# Designing a minibinder for a DUF2150 protein

A lone tyrosine sits in a loop at the binding site of the target, a DUF2150 domain-containing protein from Methanosarcinaceae. The rest of the site mixes hydrophobic and small polar side chains with many acidic ones.

Target sequence: MPEHEMNQVPPYEFYTQKRWENWLGRARESGFQIKETEEEVGKESAVFVNMVDDVILACLKVTARFEKAMLSKEKALQILEEIRDIVLSEVDPISEDIDLMIDSVQTSLMGALVAFECYVMGDYEGEASIDELIKAAVDAEASDNLDLALDYTAQCGAIVLKGQSLPEEAMAELPYGIVAEWLDGIDSISAAMVGSDSYKEFDEDDEEDAV

Starting minibinder, 65 residues: MKFNIKNKRTAFREMRKFAEGLSDEEAKKVYRAIIFFYRFRFAKLSDEKFAELVRELLEELAAEQ

Computed backbone of the complex, before any changes:
């Protein structure tokens, strides 16, 4: 009378609450403070760039497995939602300057995560160019239609995940606002895709990224 | 209102100076923009375009006062 053993251990942990908490600890240790000069841009803020990149790479690993049919659409979306719930949750105060930086990080991550979800769901036409979508998103924000602005932004991100680049001129001319902050998250996706192909590799021991 | 913004260096100075005259809530908006410019990779913007963006932001915030 053979019994089938149920697999109770999840095979993949792409990003964990402990991993996020470790990043928040590094942010606290950074001692980040807003400086008066541009010469110091990027030095004390490196931890925040790495924090964003770490989340982006985890999401790229999810989409790569979805593309190889190793994850169903439903499972990929579930994992992306779990990552979103971790990294977009309210963070306990650390310091005024660090809190502002974390708020900024989380806004960029919202843009990136909506882009990943849009890509996996396939809810985009693929006929509008990135330039057209950026203009539409900015116009929607100017009209106080943030739902529509987010939708256009997410479509930009889906196109980037298909392999296109964000146009440098359009990005450089963005007015400051929420669309610009969301698109910064998508720019981080683009940068990660160019800088590393390791997220496309499958390894049974991917758990090292979760520690 | 007039803002002496000619390049990226003076832009940060003018944003901080403007924020010092605001309520805590409105000052956070200015500091949030400063943070975004730290992260958005300054090198993507020419001095002229950066100065224009900062001037437009500060004029908008000043009008809300």
């Amino acid at each position: 009378m053979p019994e089938h053993e149920m697999n109770q251990v999840p095979p993949y942990e792409f990003y964990t609450q402990k991993r996020w908490e470790n990043w928040l600890g590094r942010a606290r240790e950074s001692g980040f403070q807003i400086k008066e000069t541009e010469e110091e841009v990027g030095k004390e803020s490196a931890v925040f760039v790495n924090m964003v990149d770490d989340v982006i790479l985890a999401c790229l690993k999810v989409t790569a497995r979805f593309e190889k049919a190793m994850l169903s659409k439903e499972k990929a979306l579930q994992i992306l939602e779990e990552i979103r719930d971790i990294v977009l949750s309210e963070v306990d105060p650390i310091s005024e300057d660090i809190d502002l930086m974390i708020d900024s990080v989380q806004t960029s991550l919202m843009g990136a995560l909506v882009a990943f979800e849009c890509y996996v769901m396939g809810d985009y036409e693929g006929e509008a160019s990135i330039d057209e979508l950026i203009k539409a998103a900015v116009d929607a924000e100017a009209s106080d239609n943030l739902d529509l602005a987010l939708d256009y932004t997410a479509q930009c991100g889906a196109i980037v995940l298909k392999g296109q680049s964000l146009p440098e001129e359009a990005m450089a001319e963005l007015p400051y606002g929420i669309v610009a902050e969301w698109l910064d998250g998508i720019d981080s996706i683009s940068a990660a895709m160019v800088g590393s192909d390791s997220y496309k590799e499958f390894d049974e021991d991917d758990e090292e990224d979760a520690v | 209102m007039k803002f002496n913004i000619k390049n990226k260096r003076t832009a940060f100075r003018e944003m901080r100076k403007f924020a010092e005259g605001l309520s805590d809530e409105e000052a956070k908006k200015v500091y949030r923009a400063i943070i975004f410019f730290y992260r958005f990779r300054f090198a993507k913007l020419s001095d002229e375009k950066f100065a224009e963006l900062v001037r437009e932001l500060l004029e908008e915030l000043a009008a809300e006062q």

All structures and binding outcomes here are computed, and none has been measured. Each variant makes one replacement in the binder and is compared with the running best, initially the starting design.

## 1. Phe37 to Gln

Phe37, in the binder's second helix, only grazes target Tyr176. What does Gln here do to binding?

It is predicted to impair binding, and no reliable pose emerges. So little target contact hardly explains the loss, and the ring may instead support the binder's own fold.

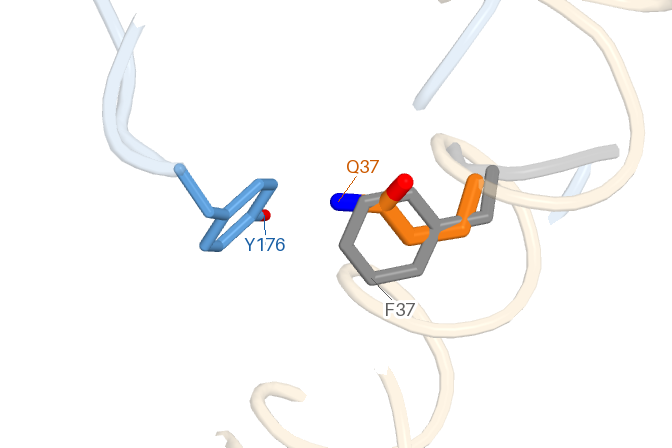
Phe37 to Gln beside target Tyr176, with the old side chain gray, the new one orange and target residues blue. The close-ups each come from a single predicted structure, whose polar contacts are dashed; some don't hold up in repeat predictions, and the text doesn't count them.

## 2. Arg41 to Ile

Binder Arg41, also in helix 2, has no consistent partner on the target. Is the Ile variant a stronger binder?

No, it is predicted to be weaker, and its placement becomes uncertain. The contacts give no reason, though losing a positive charge near an acidic surface could matter.

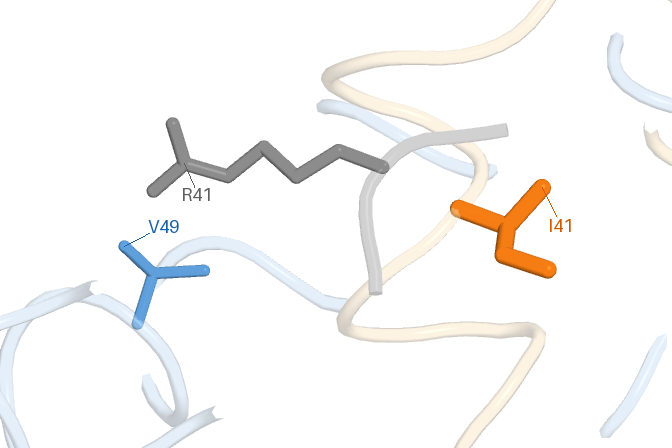
Arg41 to Ile, shown with target Val49.

## 3. Phe40 to Tyr

Phe40, in binder helix 2, rests against target Asp184. What does Tyr do to the interaction?

Nothing notable; the modelled interaction holds, and Phe stays. Tyr rests against the same aspartate, suggesting that either ring serves and the hydroxyl adds little.

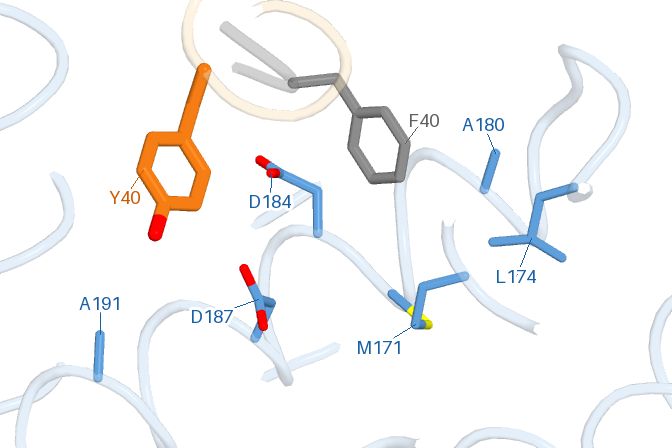
Phe40 to Tyr among target Met171, Leu174, Ala180, Asp184, Asp187 and Ala191.

## 4. Ile35 to Glu

Ile35, in binder helix 2, nestles among target Phe32, Ile34, Leu100, Met101 and Ser104. How does Glu affect binding?

It impairs predicted binding, leaving no dependable pose. A carboxylate is probably costly to bury in this largely hydrophobic patch.

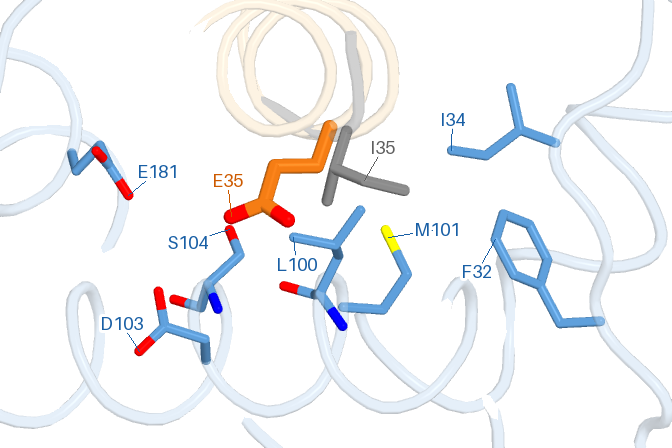
Ile35 to Glu with target residues including Phe32, Ile34, Leu100, Met101 and Ser104.

## 5. Lys44 to Arg

Lys44, at the end of binder helix 2, forms a salt bridge with target Asp187. Does the Arg variant bind more strongly?

Yes, it is predicted to bind far more strongly and becomes the running best. Arg keeps the bridge, perhaps with better geometry through its broad guanidinium group. Elsewhere, binder Tyr38 gains a hydrogen bond to the backbone of target Gly42 and contact with target Ser45, which may also contribute.

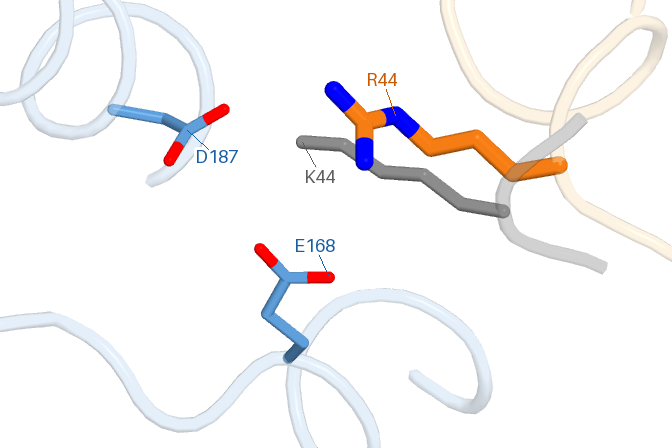
Lys44 to Arg with target Glu168 and Asp187.

## 6. Arg9 to Lys

Arg9, in binder helix 1, lies against target Glu38. What does Lys do to the interaction?

It tightens the computed interaction and is carried forward. Lys lies against target Thr37 instead, while binder Arg32 trades a salt bridge with target Asp103 for packing. The slimmer side chain may fit the target loop better, but these shifts offer no clear explanation.

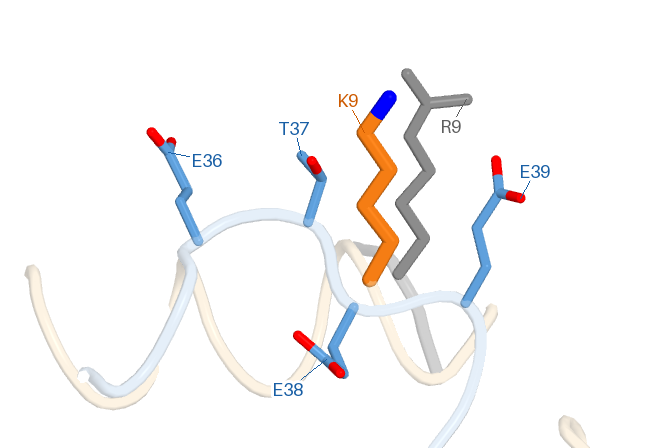
Arg9 to Lys beside target Glu36, Thr37, Glu38 and Glu39.

## 7. Arg32 to Lys

Arg32, in binder helix 2, touches the target's Leu100 and Asp103, hydrogen-bonds to its Thr107 and forms a salt bridge with its Glu181. What does Lys do to binding?

It leaves predicted binding about unchanged, so Arg stays. Lys forms a salt bridge with target Asp103, which apparently compensates for the lost contacts.

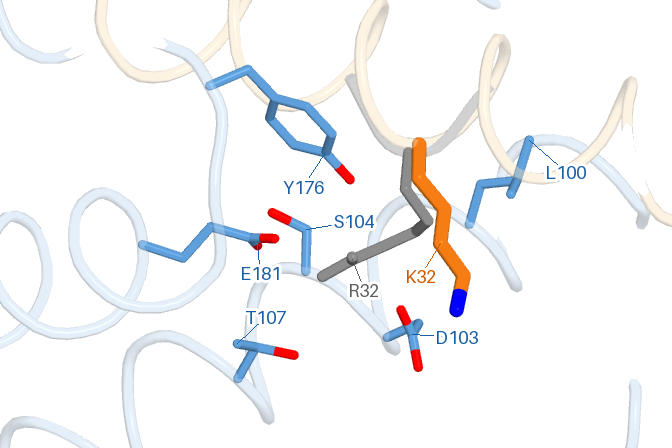
Arg32 to Lys with target residues including Leu100, Asp103, Thr107 and Glu181.

## 8. Lys49 to Asp

Lys49, in binder helix 3, just brushes target Glu173. Is the Asp variant a stronger binder?

Yes, it is modelled as stronger, and Asp49 joins Lys9 and Arg44 in the running best. Asp has no lasting target contact, although binder Phe40 now reaches target Ser108. The benefit may be indirect, and its cause is unclear.

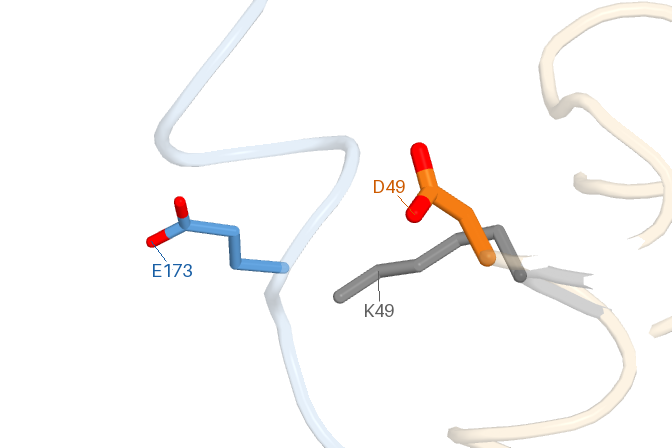
Lys49 to Asp, shown with target Glu173.

## 9. Tyr38 to Ser

Tyr38, in binder helix 2, contacts target Phe32, Glu38, Val41, Ser45 and Met101, with hydrogen bonds to that serine and the backbone of target Gly42. How does Ser change the interaction?

It greatly loosens the predicted interaction. Ser reaches only target Val41, touching it and hydrogen-bonding to its backbone, and binder Ile35 and Arg39 lose some packing. Ser is probably too small to fill the ring's space.

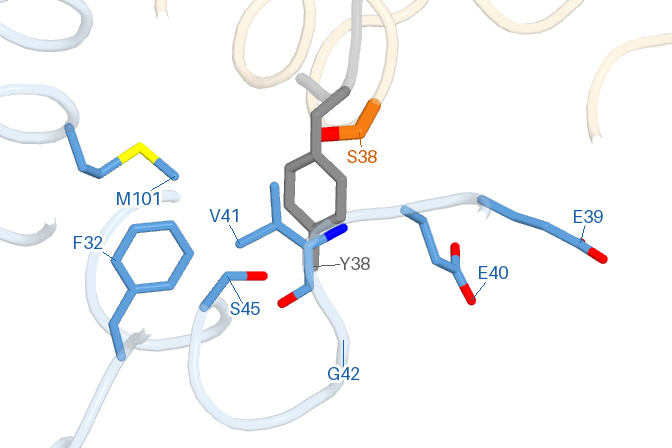
Tyr38 to Ser with target residues including Phe32, Val41, Gly42, Ser45 and Met101.

## 10. Phe42 to His

Phe42, in binder helix 2, lies along the target loop from Glu38 to Val41. What does His do to binding?

It is predicted to impair binding severely. His retains only target Glu38, and binder Phe40 and Leu45 also lose contacts. The smaller, more polar ring likely covers the loop less well.

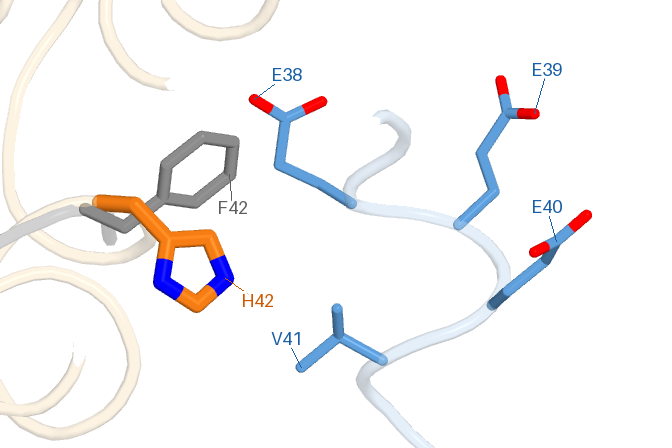
Phe42 to His beside target Glu38, Glu39, Glu40 and Val41.

## 11. Arg44 to Lys

In the running best, binder Arg44 forms salt bridges with target Glu168, Asp184 and Asp187. Is the Lys variant stronger?

No, its computed binding is far weaker. Lys bridges only to target Asp187. As in variant 5, charge alone seems insufficient, and the guanidinium group probably offers the nearby carboxylates better hydrogen bonding.

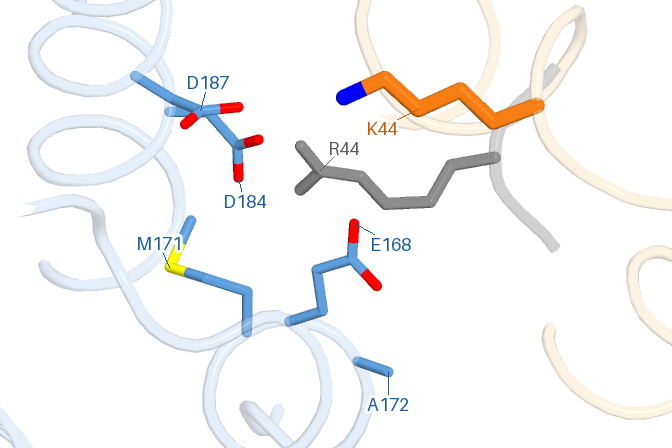
Arg44 to Lys with target Glu168, Met171, Ala172, Asp184 and Asp187.

## 12. Arg32 to Gly

Binder Arg32 spans target Leu100, Asp103, Thr107 and Glu181. What does Gly do to the interaction?

It loosens the modelled interaction sharply, and no trustworthy pose remains. Since Lys is tolerated, the position seems to need a long, positive side chain. Gly may also destabilize the helix.

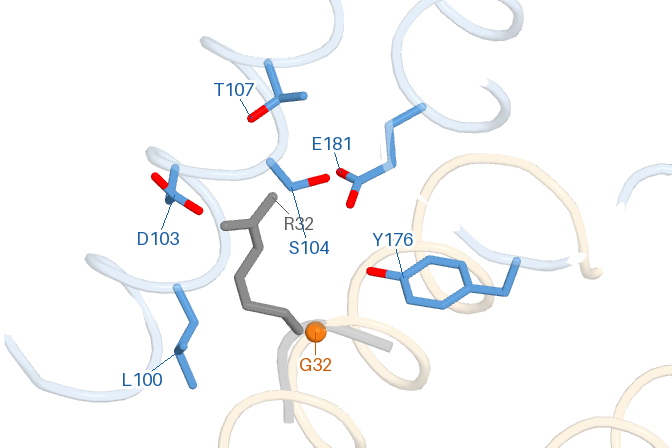
Arg32 to Gly with target residues including Leu100, Asp103, Thr107 and Glu181.

## 13. Phe36 to Leu

Phe36, in binder helix 2, presses against target Tyr176, Ala180 and Glu181. How does Leu affect binding?

It greatly impairs predicted binding, and the binder cannot be placed with confidence. Leu is still hydrophobic, so the ring's size and flat shape probably matter.

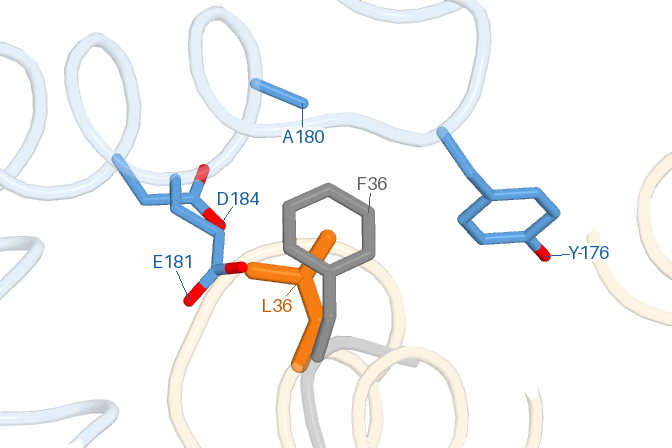
Phe36 to Leu with target Tyr176, Ala180, Glu181 and Asp184.

## 14. Tyr38 to Lys

Binder Tyr38 sits among target Phe32, Glu38, Val41, Gly42, Ser45 and Met101. Does Lys make a stronger binder?

No, it is expected to make a much weaker one. Lys touches target Val41 and hydrogen-bonds to the backbone of target Glu38, but loses the other partners. A flexible chain appears unable to stand in for the ring, much like the small Ser.

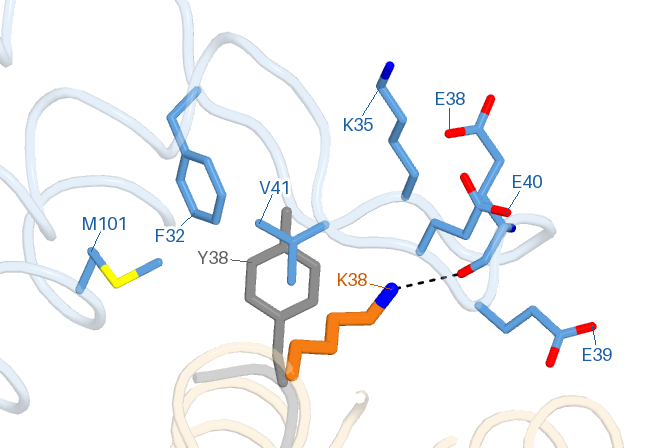
Tyr38 to Lys with target residues including Phe32, Glu38, Val41 and Met101.

## 15. Phe37 to Met

Binder Phe37 makes only glancing contact with target Tyr176. What does Met do to the interaction?

It substantially loosens the predicted interaction. Met finds no stable target partner, and binder Arg32, Tyr38 and Phe42 lose contacts. Together with the Gln result, this suggests that the ring helps hold helix 2 in position.

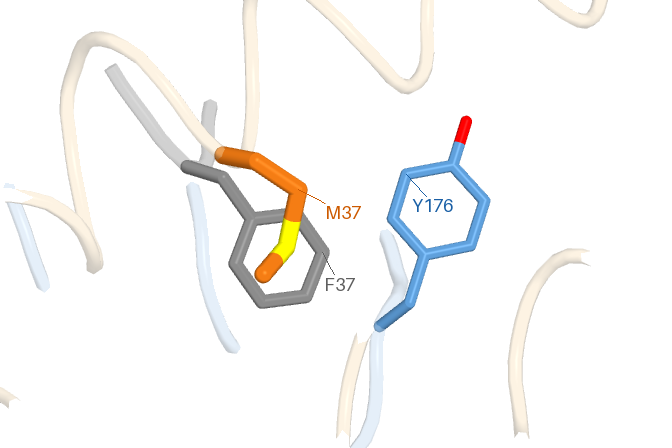
Phe37 to Met beside target Tyr176.

## 16. Phe40 to Asp

Binder Phe40 now rests on target Ser108 and Asp184. What does Asp do to binding?

It strongly impairs computed binding. The new carboxylate sits close to target Asp184, so charge repulsion probably compounds the loss of a ring, which the tolerated Tyr preserves.

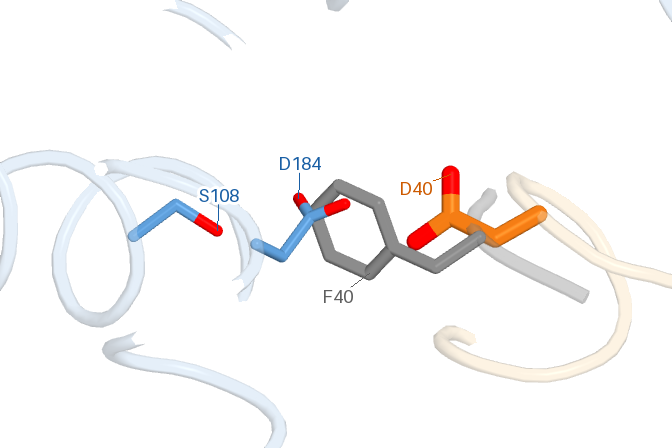
Phe40 to Asp with target Ser108 and Asp184.

## What this target wants from a binder

The overall best is variant 8, which carries Lys44 to Arg, Arg9 to Lys and Lys49 to Asp. It is predicted to bind far better than the start, with a confidently modelled interface.

Final sequence: MKFNIKNKKTAFREMRKFAEGLSDEEAKKVYRAIIFFYRFRFARLSDEDFAELVRELLEELAAEQ

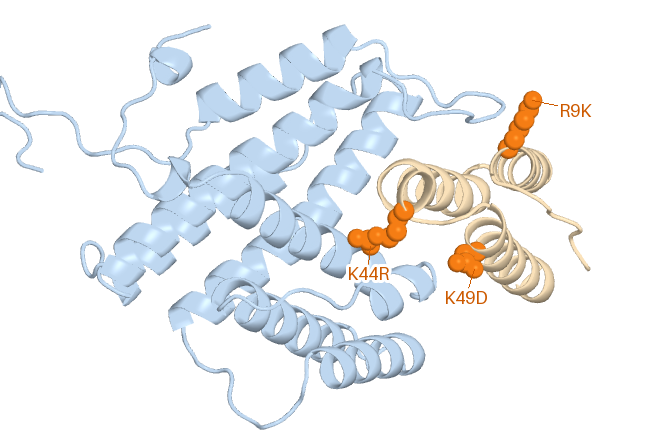
The final complex, with the target pale blue, the binder pale orange and the side chains that differ from the start as orange spheres.

The predictions favor an interface carried by binder helix 2. Its packing comes from a hydrophobic Ile35 against target Phe32, Ile34, Leu100 and Met101, and from aromatic rings. In the binder, these are Phe36 against target Tyr176, Tyr38 and Phe42 along the loop around target Val41, and Phe or Tyr at position 40.

They also favor positive side chains facing the target's carboxylates: Arg or Lys at binder position 32, and Arg over Lys at 44. Binder Arg41 is worth keeping too, and pairs with target Asp184 in the final model. Binder Arg39 hydrogen-bonds to target Ser104 and Ser108, though no variant tests it. Outside helix 2, binder Lys9 and Asp49 are preferred, for less clear reasons.

The predictions argue against acidic residues at binder positions 35 and 40, Gly at 32, and smaller or more flexible substitutes for the rings. That includes binder Phe37, despite its slight contact with the target.